Redesigning a minibinder against a bacterial YHS domain protein

The target was a bacterial YHS domain-containing protein, possibly one domain of a longer chain, and the binder was a helical miniprotein of 86 residues.

Target sequence: MLVKFDQFTVLSAVLLGALFSGSVPAQNAGTLDATPAIGGYSPVSYFTKNKAELGSPAFAVEHDGKVYYLASREQVEIFEKNPNKYRPKYWTCPYSLALGKILPLDPTNFKILGENLLLFHLSDDENGLRLWNDSKISEDELMRRAEGHWIRLRF

Starting binder: MSLFDRFSPEERRLLAKFILRRAFRGAMEGSFRLPPDNERLIQEALKHIETREDIEDAIGYLKAIAENAPNRRERERIEELIRKLQ

Predicted structure:
């Protein structure tokens, strides 16, 4: 909600759009210099094995500018049929997102909710999944708040 | 003369937050790049983030950007910015 669509807003959008404009960036899939999405954990193993499992650079797949490591050739086939089904729903902790904050994902701190993979932050001081499960706010309401904030980030 | 010099103090704070949000959006879309000019822009933006709450928010954004960086070099550059805020 900007008070104005004047020179400040237009100038900021133009300058920053040019500086951070995307290209299809999938650089060195399967190389030592690449940093795979979700720390190299397989997006598929959460669903098929109910666990956080490291994939292998031997089974790397690029999707939407990110490189994913799968745990097997079978998982590569599964992922490629529907990559968006298996990737995290949000690229930030859903609990912090529901509060309007951005915190990094920890691929070992997960929950499958319906058809969605949720990855939560985890630090020495705080566990986003525990906070989510222990919240007095209902899970449906937490999801509505997270989605609301997520949509705002896109604009 | 920096981009920020043309704006009031409140506008500078808002611009700084907008810069971090756009950087995170780029990281989410797999399009994030950190050439020297973009790095300098983020560094300048961070100078206008002053309250404890805003600094904590900025660190969260930068950590999430680093997690989504496409290679080690860009990740390490963002991690250095985080260290300067801490």

The site on the target included a hydrophobic N-terminal stretch from F8 to F20, a loop around D33 and T35, and a patch formed by W91, I102, P104, W150 and L153. The binder's first helix spanned the stretch and the patch, its third helix lay beside the patch, and the turn after that helix met the loop.

All structures and binding outcomes here were computed, not measured. Each variant was built on the incumbent, the best design so far, and compared with it.

The first variant made two replacements in the binder, L3->F and N38->Q. L3 had rested on the target's L15, while N38 hydrogen-bonded to the target's L19 backbone and touched F20. The variant was predicted to fall far short of the starting design, which stayed the incumbent. F3 kept its contact and Q38 its hydrogen bond, but binder positions 32, 38 and 42 all lost the target's F20. The longer glutamine may have disturbed that cluster.

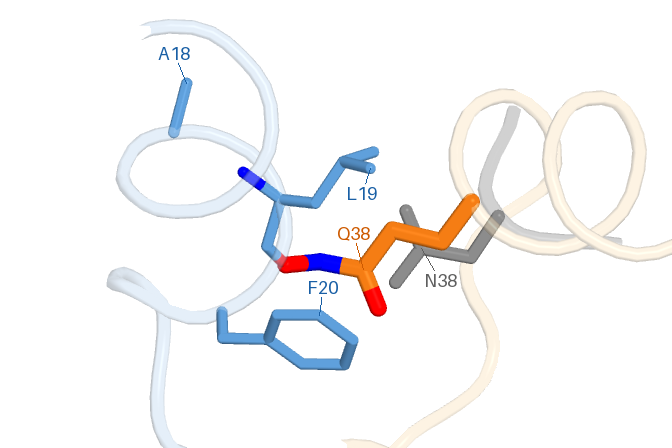
Binder replacement N38->Q near the target's A18, L19 and F20, with the old side chain gray, the new one orange and target residues blue. Only one of the repeated predictions is pictured each time, with dashes for its possible hydrogen bonds; the text follows the consensus of the predictions, so the two can differ.

Next came F7->I and A69->D. F7 had lain against the target's F8 and L11, and the backbone of A69 had bonded to the target's T35. The binder's predicted hold loosened greatly. The model could not place this variant reliably, so a loss of aromatic packing at position 7 was only a guess at the cause.

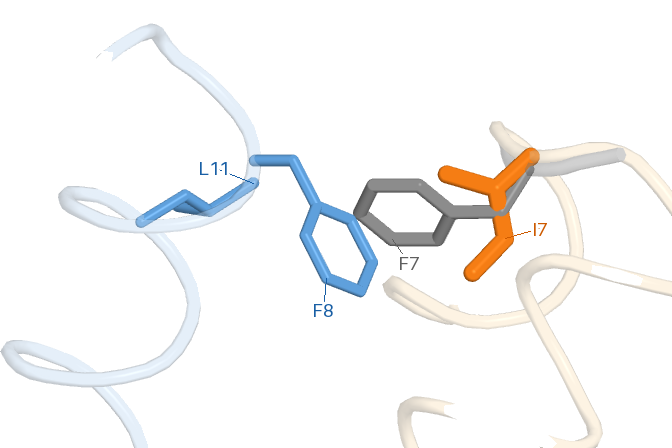
F7->I, overlaid on the earlier pose, with the target's F8 and L11.

R21->Y and L41->I changed residues that had touched the target's L153 and L19, respectively. The modelled interface became much weaker. Again no dependable pose emerged, leaving it unclear whether the bulky ring or the branched isoleucine was the trouble.

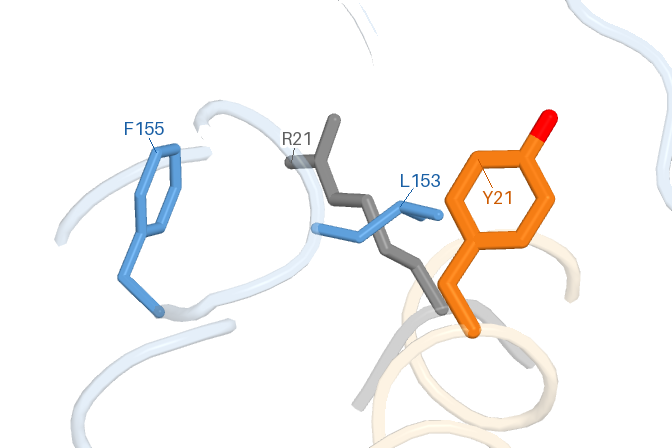
R21->Y with the target's L153 and F155.

Another variant combined E11->D, I19->M and R72->Q. E11 had touched the target's F8, I19 had nestled against L16 and F20, and R72 had paired backbones with D33. The predicted interaction suffered badly. D11 only grazed the target, M19 moved to its L15, and the Q72 backbone bonded to its T35. The binder's F7 and L15 also lost the target's F8, and A23 lost F20, suggesting that the first helix no longer fitted the hydrophobic stretch.

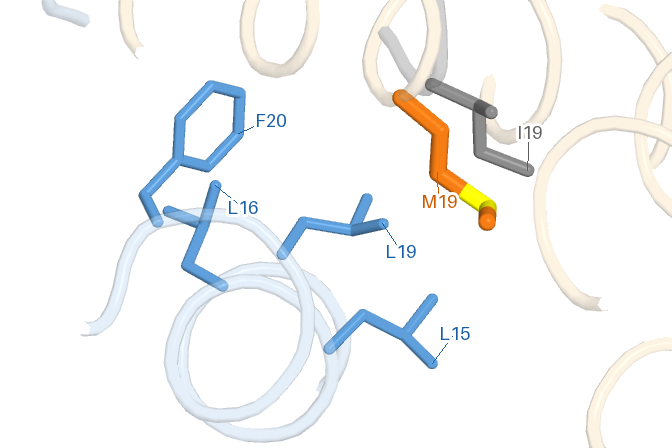
I19->M with the target's L15, L16, L19 and F20.

S31->T, Y61->I and A64->V followed. S31 had skimmed the target's F20 to G22, Y61 had leaned on I102, and A64 had just reached I102 and P104. The model flagged a possible affinity loss. T31 remained peripheral, I61 kept its partner, and V64 packed properly against both of its neighbors. However, the binder's A69 and R72 lost their backbone bonds to the target's T35 and D33, which may have outweighed the added packing.

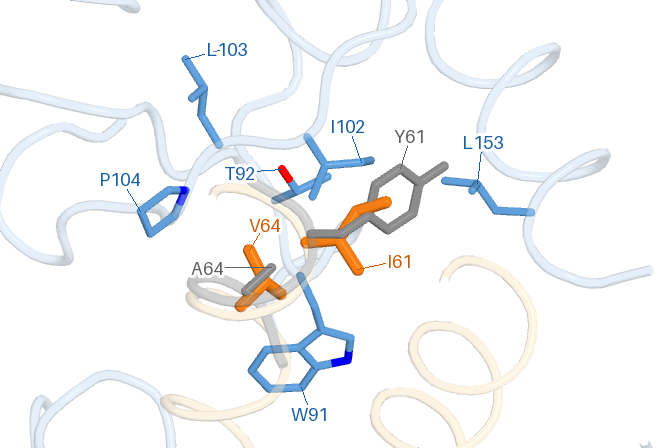
A64->V and Y61->I with the target's W91, I102, P104 and L153.

R21->K, F24->Y and N38->K came together. R21 had touched the target's L153, F24 had sat among W91, I102, W150 and L153, and N38 had met L19 and F20. This variant was computed to underperform the incumbent by a wide margin. Y24 bonded to the target's W91 backbone, but K21 found no stable partner and K38 traded its hydrogen bond for packing alone. The binder's R25 and A69 lost bonds too, so the new one probably could not compensate.

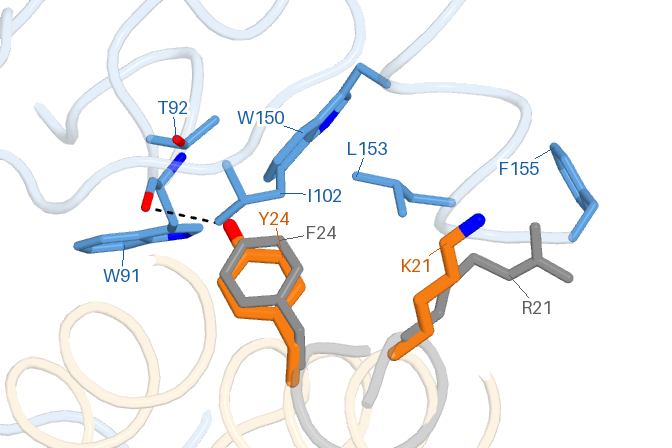
F24->Y and R21->K with the target's W91, I102, W150 and L153.

L3->I and N71->T altered two loop residues. L3 had contacted the target's L15, and N71 had bonded to Q27 and rested on D33. The predicted hold tightened, and this variant became the incumbent. I3 merely brushed the target's L16, while the T71 backbone bonded to its T35. Threonine may have helped the two loops fit together, though with other contacts lost, the explanation was incomplete.

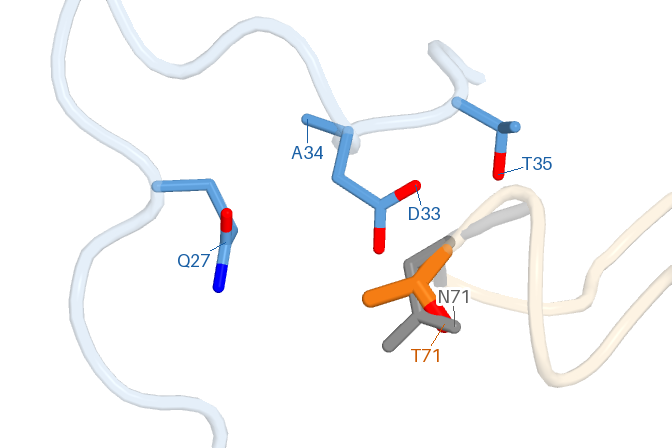
N71->T with the target's Q27, D33, A34 and T35.

R21->L was then paired with T71->K. R21 had lain on the target's L153, and T71 had made the new bond to T35. The interface was predicted to become far weaker. L21 kept its contact, but K71 only skirted the target's loop, and the binder's L15 and F24 lost the target's F8 and W150. A long, flexible lysine may have suited that turn poorly.

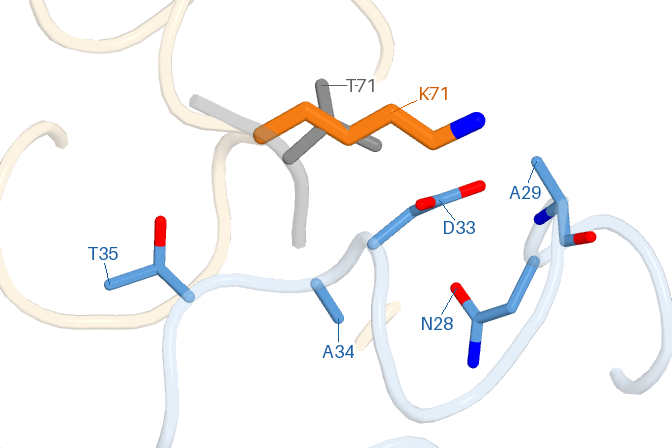
T71->K with the target's A29, D33 and T35.

With E11->R and F32->I, the old residues were a glutamate now lightly touching the target's F8 and a phenylalanine packed against its F20. The modelled interaction suffered. R11 drifted toward the target's K4 and F5, and I32 stayed on F20. Like charges near K4 or a smaller hydrophobic surface could have been responsible, but the contacts changed too little to say.

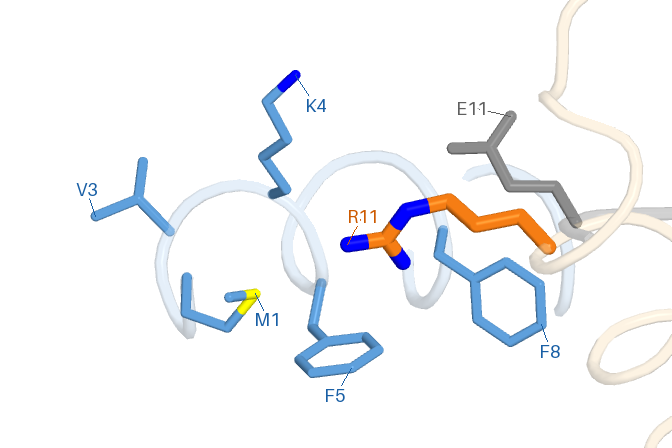
E11->R with the target's K4, F5 and F8.

The next set was F18->E, R21->M and F32->Y. F18 had covered the target's S12, A13 and L16, R21 had touched L153, and F32 had met F20. The prediction pointed to a loss of affinity. M21 and Y32 kept their partners, and Y32 added the target's V24, but E18 retained only L16. Putting a charge where a ring had covered a largely nonpolar helix face was a likely cost.

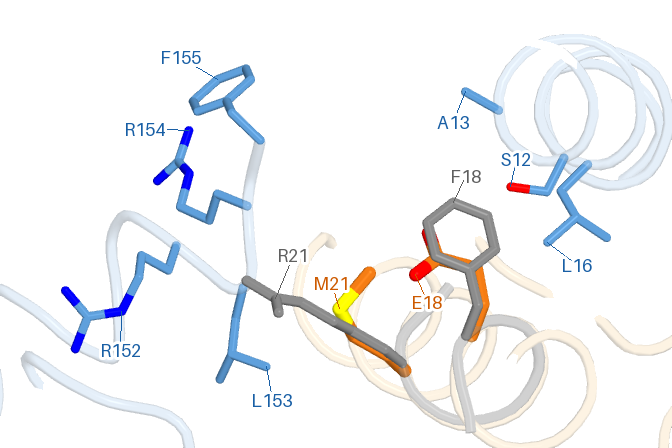
F18->E and R21->M with the target's S12, A13, L16 and L153.

R22->E and F24->N both fell in the first helix. R22 had bonded to the target's G17 backbone and touched F20, and F24 had packed among I102, W150 and L153. The variant's predicted standing was far below the incumbent's, and its pose was uncertain. Glutamate cannot normally donate a hydrogen bond as arginine does, and asparagine would poorly fill a hydrophobic pocket, so either could have contributed.

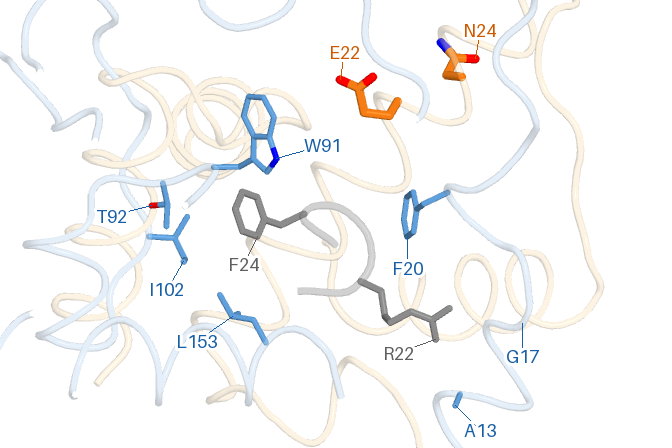
R22->E and F24->N, overlaid on the earlier pose, with the target's G17, F20, I102 and L153.

R21->K returned alongside R22->K and M28->T. R21 had rested on the target's L153, R22 had met G17 and F20, and M28 had lain against W91 and W150. The computed hold tightened, making this the new incumbent. K21 kept L153 and added a bond to the target's R152 backbone, K22 made only glancing contact, and T28 retained both tryptophans. The binder's R72 also gained a bond to the target's L32 backbone. The added bonds may have helped, although R21->K had earlier appeared in a losing variant and could not take the credit alone.

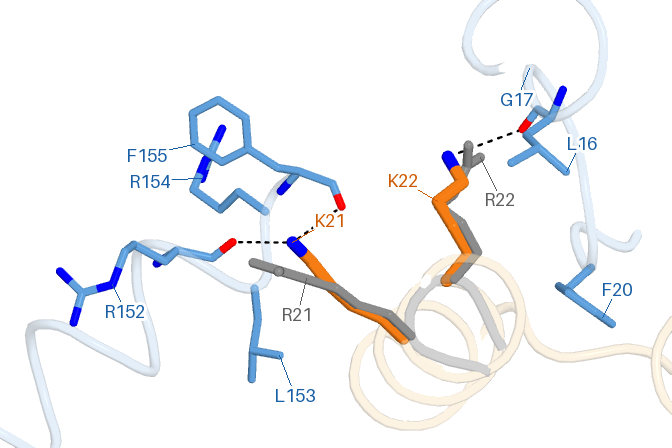
R22->K and R21->K with the target's G17, F20, R152 and L153.

F7->Y and N38->Y introduced two tyrosines. F7 had packed against the target's F8 and L11, and N38 against its F20. The predicted interface became weaker. Neither tyrosine settled on the target, and the binder's I19 and A23 lost the target's F20 while T28 lost W150. A hydroxyl may have been unwelcome at position 7, or a ring too large at 38.

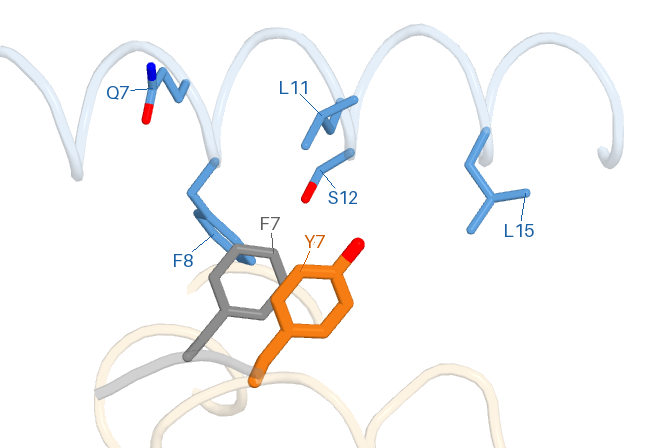
F7->Y with the target's F8, L11 and L15.

F24->W came with A64->S. F24 had been surrounded by the target's T92, I102, W150 and L153, while A64 had grazed I102 to P104. The interaction was predicted to suffer greatly. W24 kept the same partners, S64 remained marginal, and new hydrogen bonds even appeared elsewhere. The contacts did not explain the drop, though crowding by tryptophan or a polar serine beside nonpolar residues was plausible.

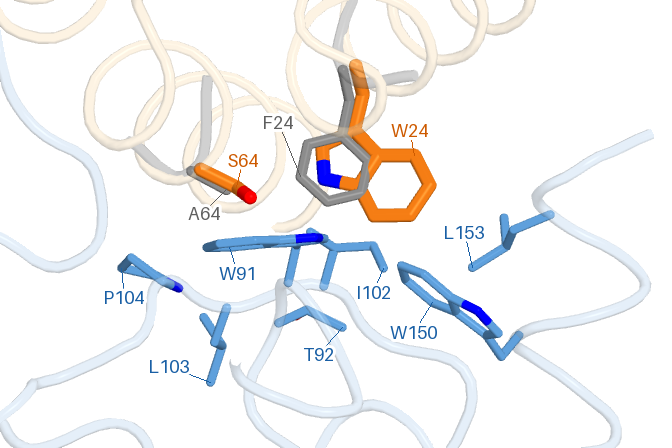
F24->W and A64->S with the target's T92, I102, P104, W150 and L153.

R6->S and L41->E replaced one residue with no lasting target contact and one that packed against the target's L19. The model flagged a possible large affinity loss and gave no trustworthy pose. A carboxylate next to the target's leucine seemed the likelier problem.

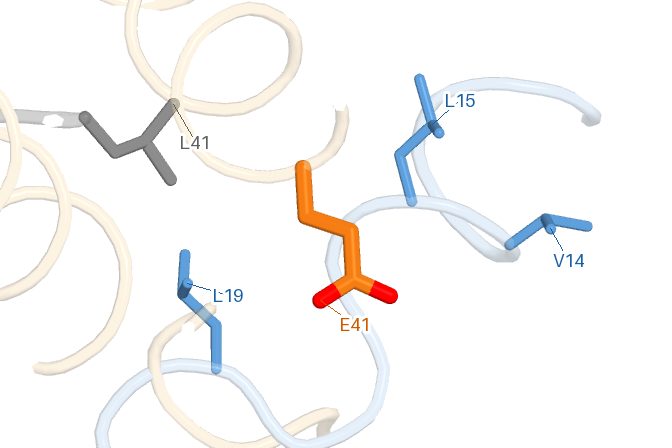
L41->E, overlaid on the earlier pose, with the target's V14, L15 and L19.

A64->V reappeared, now with E67->Q. A64 had hardly reached the target's I102 to P104, and E67 had touched L105. The variant was predicted to outperform the incumbent and took its place. V64 packed against the target's I102 and P104, while Q67 touched P104 and L105 and bonded to the L105 backbone. Valine probably filled spare room, and glutamine offered a hydrogen-bond donor that glutamate lacked. Unlike the earlier V64 variant, this one kept the binder's Y61 and its bonds to the target's D33 and T35.

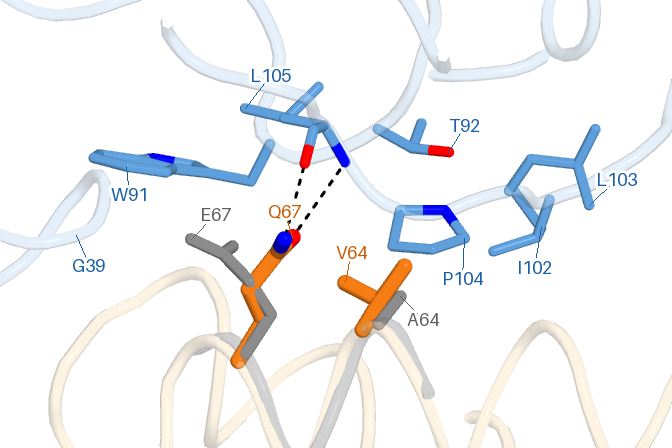
A64->V and E67->Q with the target's I102, P104 and L105.

A23->D and F32->I changed two residues that had both packed against the target's F20. The predicted hold loosened sharply. The binder shifted, leaving D23 faintly touching the target's R154 and F155 and I32 without a regular partner. The binder's I19 lost F20 as well. Since I32 had kept its contact in an earlier variant, the charged aspartate was the stronger suspect.

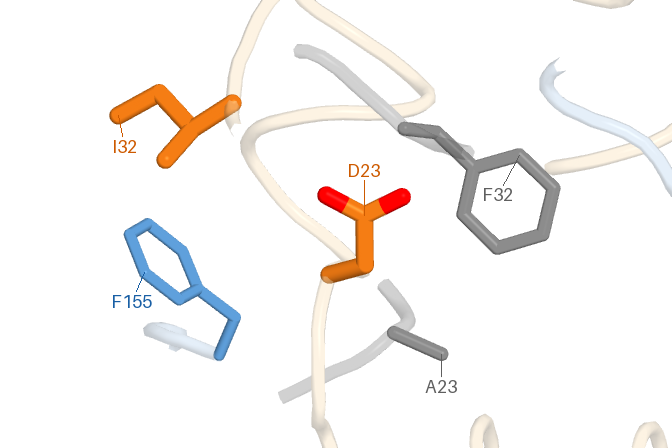
A23->D and F32->I, with the old binder overlaid on the new pose, and the target's F155.

The best design carried L3->I, R21->K, R22->K, M28->T, A64->V, E67->Q and N71->T. It was predicted to bind far better than the start, with a confidently modelled interface.

Final binder: MSIFDRFSPEERRLLAKFILKKAFRGATEGSFRLPPDNERLIQEALKHIETREDIEDAIGYLKVIAQNAPTRRERERIEELIRKLQ

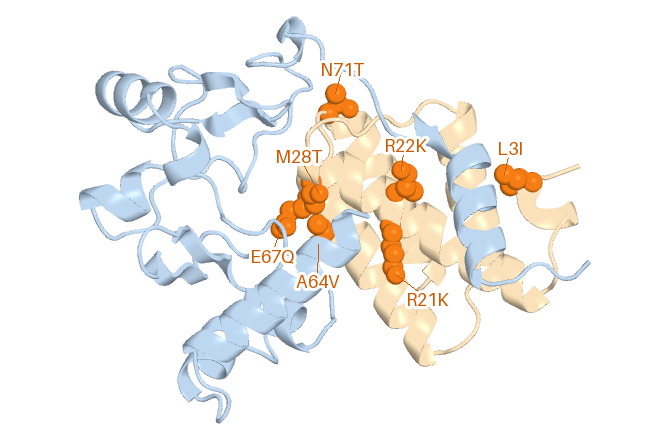
The final complex, with the target pale blue, the binder pale orange and side chains that differ from the start as orange spheres.

Because replacements always came in groups, the lessons for single positions were inferences. The predictions favored nonpolar cover along the target's N-terminal stretch: binder F7, L14 and L15 on the target's F8, binder F18 on its L16, and binder L41 on its L19. Around the target's F20, they favored hydrophobic I19, F32 and I42, a small A23 and a compact N38. At the patch, they favored phenylalanine at binder position 24, threonine at 28 against the tryptophans, and Y61 and V64 against the target's I102.

Polar contacts completed the favored interface. Binder Q67 bonded to the target's L105 backbone, E53 and D57 formed salt bridges with its K101, and E29 formed one with its R154. The binder's turn from 69 to 72, with threonine at 71, made backbone bonds to the target's D33 and T35.

The predictions argued against acidic residues at binder positions 18, 23 and 41, which faced nonpolar surface, and against longer or bulkier side chains at 38 and 71. They also favored keeping F7 and F24, since every variant that changed either, even to another aromatic, was predicted to bind less well.